# Antibody mutations against a bacterial Nif11 domain-containing protein

The target, a Nif11 domain-containing protein: MAREGSGGLLPEGESLRRALRWLDERAREAPNVDRAGAIAEAGRRFDLTPLEEEFLIRSWRSPGAAGG

The starting antibody Fv, numbered sequentially along each chain: VH: EVQLVESGGGLVQPGGSLRLSCAASGFTFSIYFMNWVRQAPGKGLEWVGQIRSKLFGGTTHYAESVKGRFTISRDDSKNSLYLQMNSLKTEDTAVYYCAREDVQRPLGIDYWGQGTTVTVSS VL: DIVMTQTPLSLSVTPGQPASISCKSSQSLVNIYGINFLNWVLQKPGQSPQRLIYEASNRASGVPDRFSGSGSGTDFTLKISRVEAEDVGVYYCMQYFFGFTFGQGTKLEIK

The two are predicted to dock like this:
């Protein structure tokens, strides 16, 4: 049986919440932050699973969300 | 101009193997996630799998129906995406599309190739 | 997996008349910022798919303004205010909140 949390897609996960807080602070301090780079760093820093990274890619608000 | 050109489709027997390629141009290939999407004759679109950029570890993810049989790879120096298909089944018969996904602006799939046809038949 | 359900699966429309296609998802596609992760995609006969709408309501570049998307969360609608002959094809909704999942498609034909 796979261990708990190995593929968890949890807006409520502790690692994911910490990553979101860290990302929000980065964006406040540097509004022109490279979004993809910041998310990849968060994944490494907080040991996010690939699914948690996918959530950030889709859900962490992009500064330039207005579509072209 | 962004272009995605698939190739390598053909007729193959069940249990056989085939390797598809997608040549990319007009953008910085290495920073994009790339996907394969297929469409069986007369049917809808079905996601097959994804390969991430090097920045995200170059990892691959697959639909359950193809896990263990299909392998996605990329060569950023050649701006190329690949799909190795092994142990092919008749239900794998489809047009296979290369699809681009921007992670800076996650607005879904923004560009599709023209497709290459795979026919798995006895 | 997030299941996407489209209705109707087929439409036959007189040119100049409106058309409406419904798409329902098995899970919410809206994030905490109010952004919905839904594309509408058109595949014209003999062509590759092309994106029409992103974020449920935003038209992709070059898409005529007779196309409009609406809805949030689990219920989404694509409307064509006046159908033209060039609008023939199969319309798919696709969620991109978590992985990618397509609806079954809605075939639009001219009566």
């Amino acid at each position: 049986m796979a261990r708990e949390g190995s593929g968890g897609l949890l807006p409520e996960g502790e690692s994911l919440r910490r990553a979101l807080r860290w990302l929000d602070e980065r964006a406040r301090e540097a509004p022109n932050v490279d979004r993809a780079g910041a998310i990849a760093e968060a994944g490494r820093r907080f040991d996010l699973t690939p699914l948690e990274e996918e959530f950030l890619i889709r859900s962490w608000r992009s500064p330039g969300a207005a579509g072209g | 101009e962004v272009q995605l050109v698939e190739s390598g489709g053909g007729l193959v027997q069940p249990g056989g193997s085939l390797r598809l390629s997608c040549a990319a141009s007009g953008f910085t290939f290495s920073i994009y996630f790339m996907n394969w999407v297929r469409q069986a004759p007369g049917k809808g679109l079905e996601w097959v799998g994804q390969i991430r950029s090097k920045l995200f570890g170059g990892t691959t993810h697959y639909a359950e129906s193809v896990k263990g049989r299909f392998t996605i790879s990329r060569d950023d120096s050649k701006n190329s995406l690949y799909l190795q298909m092994n142990s092919l089944k008749t239900e794998d018969t489809a047009v296979y599309y290369c699809a681009r996904e921007d992670v800076q602006r996650p607005l879904g799939i923004d560009y599709w190739g023209q497709g290459t046809t795979v026919t798995v038949s006895s | 997996d997030i299941v996407m359900t489209q209705t109707p699966l087929s439409l036959s429309v007189t040119p100049g008349q409106p058309a409406s296609i419904s798409c329902k998802s098995s899970q919410s596609l809206v994030n905490i910022y109010g952004i919905n992760f839904l594309n509408w995609v058109l595949q014209k006969p003999g062509q590759s798919p092309q994106r029409l709408i992103y974020e449920a309501s935003n038209r992709a570049s070059g898409v005529p303004d007779r196309f409009s998307g609406s809805g949030s969360g689990t219920d989404f609608t694509l409307k064509i205010s006046r159908v033209e002959a060039e609008d023939v094809g199969v319309y798919y909704c696709m969620q991109y909140f978590f992985g990618f999942t397509f609806g079954q498609g809605t075939k639009l034909e001219i009566k």

All structures and binding effects here come from computation, not measurement.

## Around target Ile57 and Arg58

Q: Heavy-chain Phe33, in CDR-H1, rests against target Ile57. What is your call on p.Phe33Lys: keep, cut or indifferent?

A: Cut; predicted binding worsens sharply. The mutant cannot be placed reliably on the target. A flexible, charged lysine is probably a poor substitute for a ring covering a hydrophobic side chain.

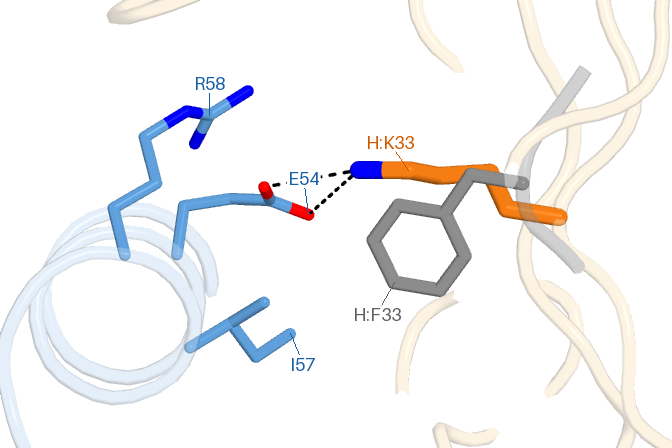
Heavy-chain p.Phe33Lys, with the old side chain in gray, the new one in orange, and target Glu54, Ile57 and Arg58 in blue. The close-ups each come from a single predicted structure, whose polar contacts are dashed; the text counts only contacts that most of the models share.

Q: Light-chain Phe97, in CDR-L3, grazes target Arg58 and Ser59. Is p.Phe97Asp predicted to bind more tightly than the incumbent, still the starting design?

A: No, less tightly. Aspartate brushes target Glu54 and Arg58, the antibody shifts, and light-chain Tyr33 leaves target Arg61. Placing an acid near Glu54 may be unfavorable, as may losing the ring.

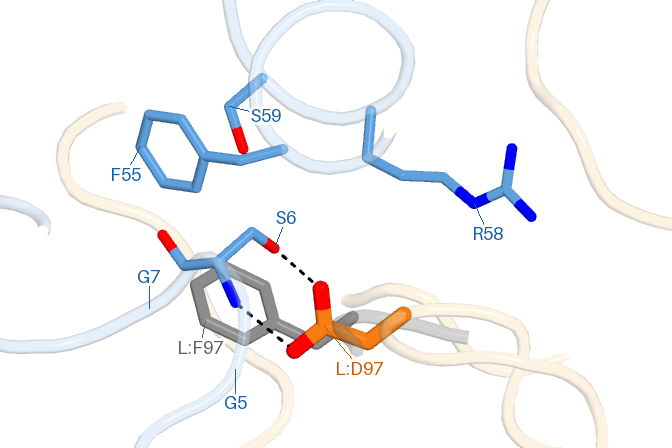
Light-chain p.Phe97Asp, with target residues including Phe55, Arg58 and Ser59.

Q: Light-chain Tyr96 hydrogen-bonds through its backbone to target Arg58. Does p.Tyr96Gln impair binding?

A: Yes, predicted binding is severely impaired, and no dependable bound arrangement emerges. Glutamine has the same backbone, so that bond alone does not explain the loss. The ring may hold CDR-L3 in shape.

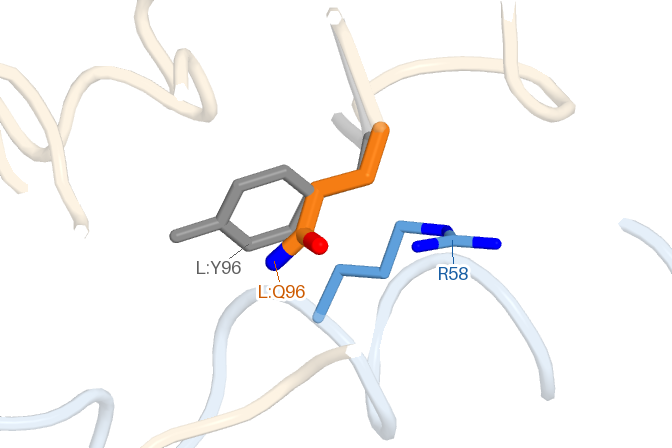
Light-chain p.Tyr96Gln beside target Arg58.

## CDR-H2 and the patch around target Ile39

Q: Heavy-chain Phe56 lies against target Ala36, Ile39, Ala40 and Ile57. With p.Phe56His, does the antibody become less sticky?

A: Yes, it is predicted to be less sticky, and its position becomes uncertain. Histidine retains a flat ring but is smaller and more polar, which probably suits this nonpolar patch less well.

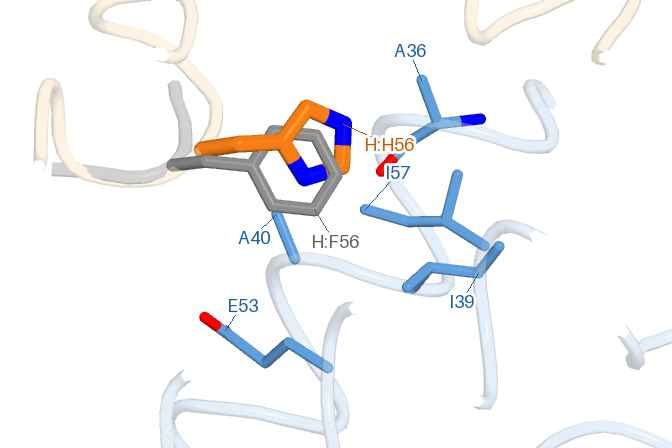
Heavy-chain p.Phe56His laid onto the incumbent's pose, with target Ala36, Ile39, Ala40 and Ile57.

Q: If we make heavy-chain p.Phe56Ile, on that same patch, do we lose affinity?

A: Yes, predicted affinity falls steeply, again without a trustworthy placement. Hydrophobicity alone seems insufficient: taken with histidine, the branched isoleucine suggests that the patch favors a broad, flat, nonpolar ring.

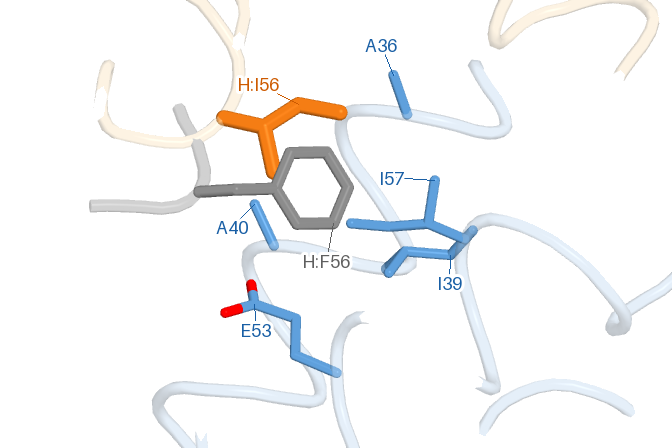
Heavy-chain p.Phe56Ile with target Ala36, Ile39, Ala40 and Ile57.

## The CDR3 loops and target Arg58

Q: Light-chain Phe97 makes only glancing contact with target Arg58 and Ser59. How would you call p.Phe97Tyr: keep, cut or indifferent?

A: Indifferent; predicted binding is about flat, so the incumbent stays. Tyrosine skims target Leu10, Glu54, Phe55 and Arg58, while the antibody moves and light-chain Ile35 loses target Arg61. Compared with aspartate, retaining an uncharged ring appears to be tolerated.

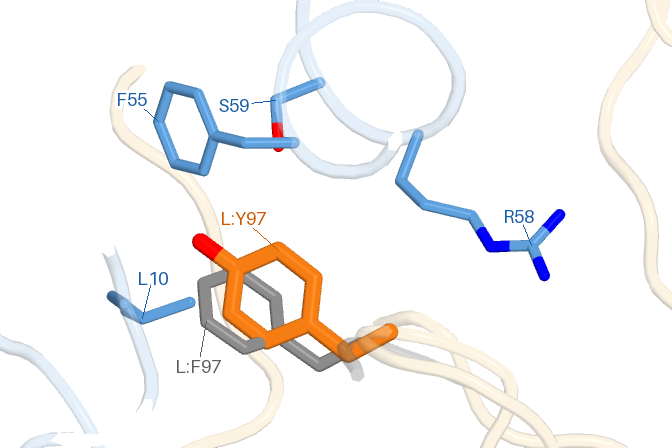
Light-chain p.Phe97Tyr with target Leu10, Phe55, Arg58 and Ser59.

Q: Heavy-chain Glu101, in CDR-H3, forms a salt bridge with target Arg58. Does the p.Glu101Gly mutant bind more tightly than the incumbent?

A: No, far less tightly by prediction, and its contacts cannot be read with confidence. Glycine removes the arginine's charge partner and may also loosen the loop; either could account for the loss.

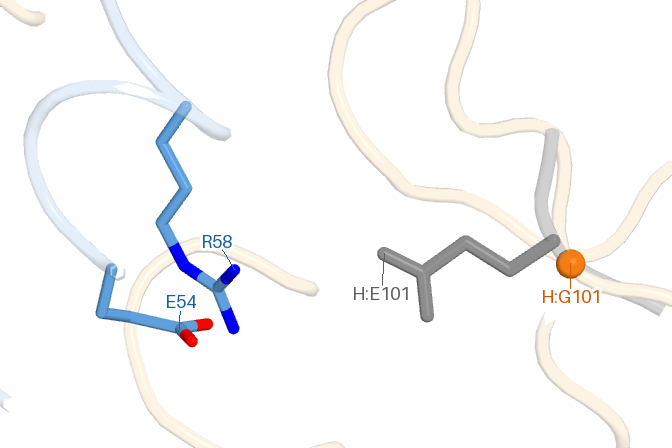
Heavy-chain p.Glu101Gly with target Glu54 and Arg58.

Q: Light-chain Phe100 leans on target Arg58. Does p.Phe100Tyr impair binding?

A: No; predicted binding is left roughly intact, and the incumbent stands. Tyrosine only grazes Arg58, and as the antibody shifts, light-chain Tyr33 and Ile35 part from target Arg61. These thinner contacts do not explain the even result, though the retained ring may help.

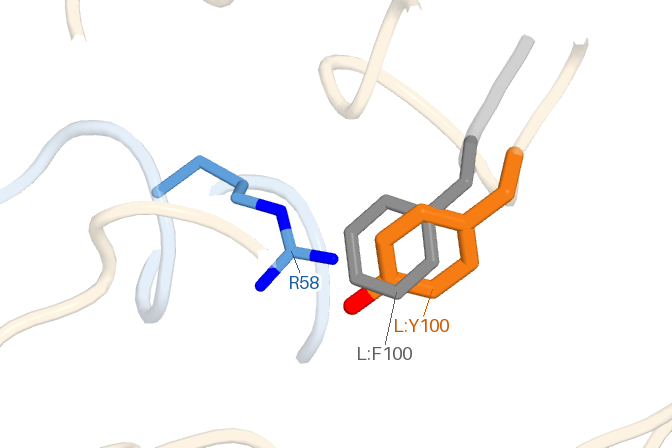
Light-chain p.Phe100Tyr beside target Arg58.

Q: Return to light-chain Tyr96 and its backbone bond to target Arg58. Can you tell whether p.Tyr96Asp makes the antibody less sticky?

A: It is predicted to be much less sticky, with no convincing bound structure. An acid near arginine sounds attractive, but both aspartate and glutamine fare badly here, suggesting that tyrosine's bulk supports the loop.

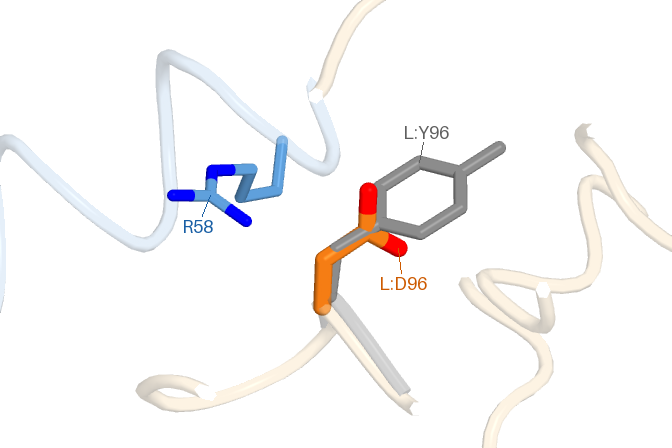
Light-chain p.Tyr96Asp laid onto the incumbent's pose, with target Arg58.

## CDR-L1

Q: Light-chain Val30 has no lasting contact with the target. If we make p.Val30Leu, do we lose affinity?

A: No, we gain predicted affinity, and this mutant becomes the incumbent. Leucine has no lasting contact either, but the antibody resettles and light-chain Gln27 meets target Leu9. The benefit is probably indirect, through altered packing of the loop.

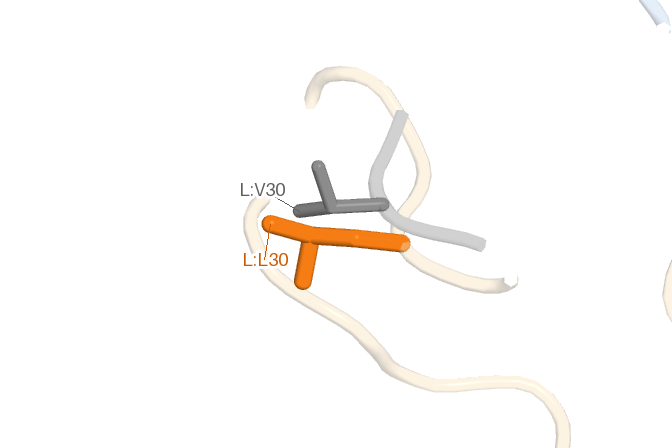
Light-chain p.Val30Leu, with no target residue near enough to draw.

## The heavy-chain loops

Q: In the new incumbent, heavy-chain Pro106 sits against target Arg58. Give me a call on p.Pro106Gln: keep, cut or indifferent?

A: Cut; predicted binding worsens greatly. Yet glutamine hydrogen-bonds to target Arg35 and the backbone of Arg58, and lies against both residues and target Ser62. The contacts do not explain the loss; perhaps proline's stiffening of CDR-H3 is worth more than the added bonds.

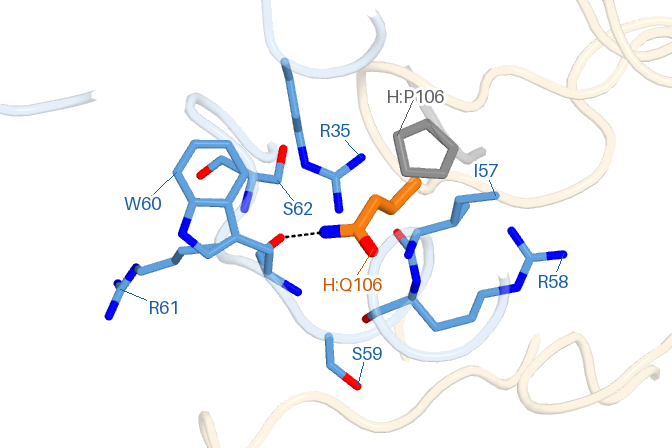
Heavy-chain p.Pro106Gln, with target residues including Arg35, Arg58 and Ser62.

Q: Heavy-chain Arg52, in CDR-H2, forms salt bridges with target Glu53 and Glu54. Does p.Arg52Asn bind more tightly than the incumbent?

A: No, modelled binding is far weaker, and the mutant's placement is unresolved. Short, neutral asparagine presumably lacks both the reach and the charge to engage these acids.

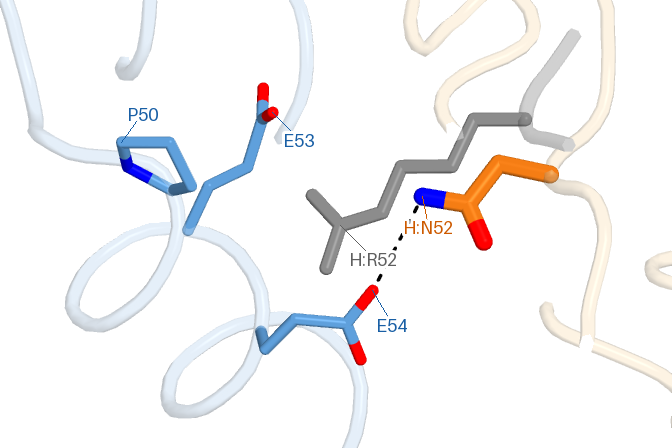
Heavy-chain p.Arg52Asn with target Pro50, Glu53 and Glu54.

Q: Heavy-chain Phe56 still covers target Ala36, Ile39, Ala40 and Ile57. With light-chain Leu30 now present, does heavy-chain p.Phe56Ile impair binding?

A: Yes, predicted binding is again badly impaired, with no reliable structure of the complex. The light-chain change apparently does not relieve the need for a ring here.

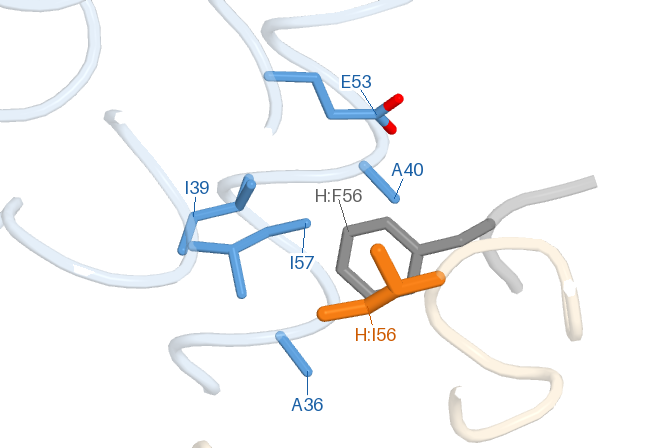
Heavy-chain p.Phe56Ile with target Ala36, Ile39, Ala40, Glu53 and Ile57.

## CDR-L2 and CDR-L1

Q: Light-chain Ala60, in CDR-L2, makes no persistent target contact. With p.Ala60Asp, does the antibody become less sticky?

A: No, it is predicted to become stickier, and the mutation joins the incumbent. Aspartate also stays out of steady contact, while light-chain Phe98 gains packing against target Phe55. A longer-range electrostatic effect is possible, but the contacts leave the cause open.

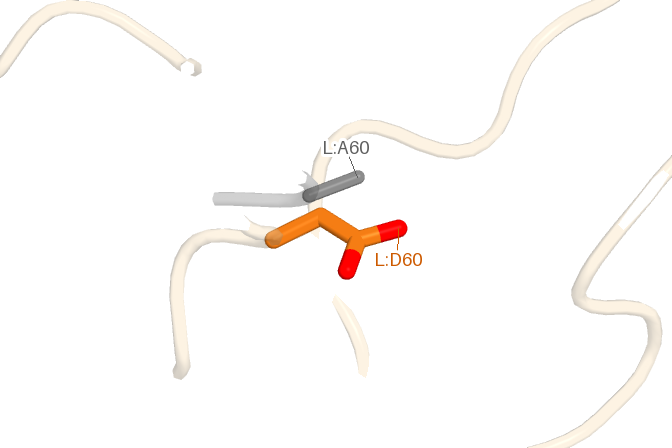
Light-chain p.Ala60Asp, with no target residue close enough to show.

Q: Light-chain Phe37, in CDR-L1, presses against target Arg58 and Ser59. If we make p.Phe37Leu, do we lose affinity?

A: No, predicted affinity rises, and this mutant takes over as incumbent. Leucine keeps the Arg58 contact, light-chain Asn31 now rests against target Ser59, and heavy-chain Phe56 loses a contact with target Glu53. The smaller side chain may let CDR-L1 settle more comfortably.

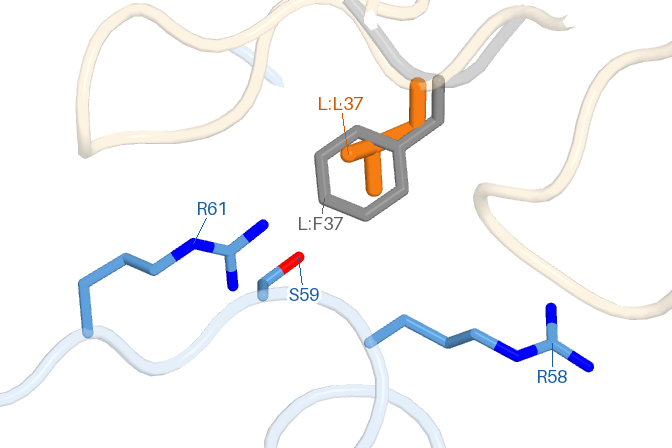
Light-chain p.Phe37Leu with target Arg58, Ser59 and Arg61.

## The whole interface

The best design carries light-chain p.Val30Leu/p.Phe37Leu/p.Ala60Asp and is predicted to bind far better than the start, in a confidently modelled complex.

Its sequence: VH: EVQLVESGGGLVQPGGSLRLSCAASGFTFSIYFMNWVRQAPGKGLEWVGQIRSKLFGGTTHYAESVKGRFTISRDDSKNSLYLQMNSLKTEDTAVYYCAREDVQRPLGIDYWGQGTTVTVSS VL: DIVMTQTPLSLSVTPGQPASISCKSSQSLLNIYGINLLNWVLQKPGQSPQRLIYEASNRDSGVPDRFSGSGSGTDFTLKISRVEAEDVGVYYCMQYFFGFTFGQGTKLEIK

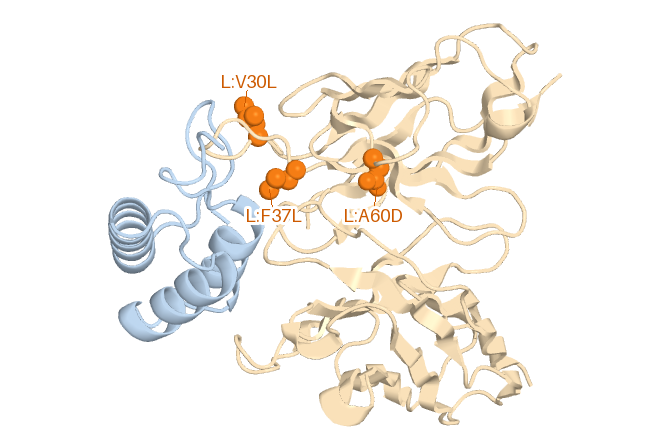
The final complex, with the target pale blue, the antibody pale orange, and side chains that differ from the start as orange spheres.

The predictions favor a binder that surrounds target Arg58. Heavy-chain Glu101 supplies the opposite charge, while heavy-chain Pro106 and light-chain Leu37 and Phe100 provide nonpolar packing. Light-chain Tyr96 adds a backbone hydrogen bond, and its ring seems to matter too.

They also favor aromatic rings at heavy-chain positions 33 and 56, which between them cover target Ala36, Ile39, Ala40 and Ile57, and a long, positive side chain at heavy-chain position 52, facing target Glu53. Light-chain positions 97 and 100 accept either phenylalanine or tyrosine. Heavy-chain Gln104 hydrogen-bonds to target Asp34 and light-chain Glu55 pairs with target Arg61, though no mutant tests their worth.

The predictions argue against trading the heavy-chain rings for polar or branched residues, removing the tested salt bridges, replacing the CDR-H3 proline with glutamine, or putting aspartate at light-chain position 96 or 97. They favor preserving that core and adjusting the light chain around it, with leucine at positions 30 and 37 and aspartate at position 60.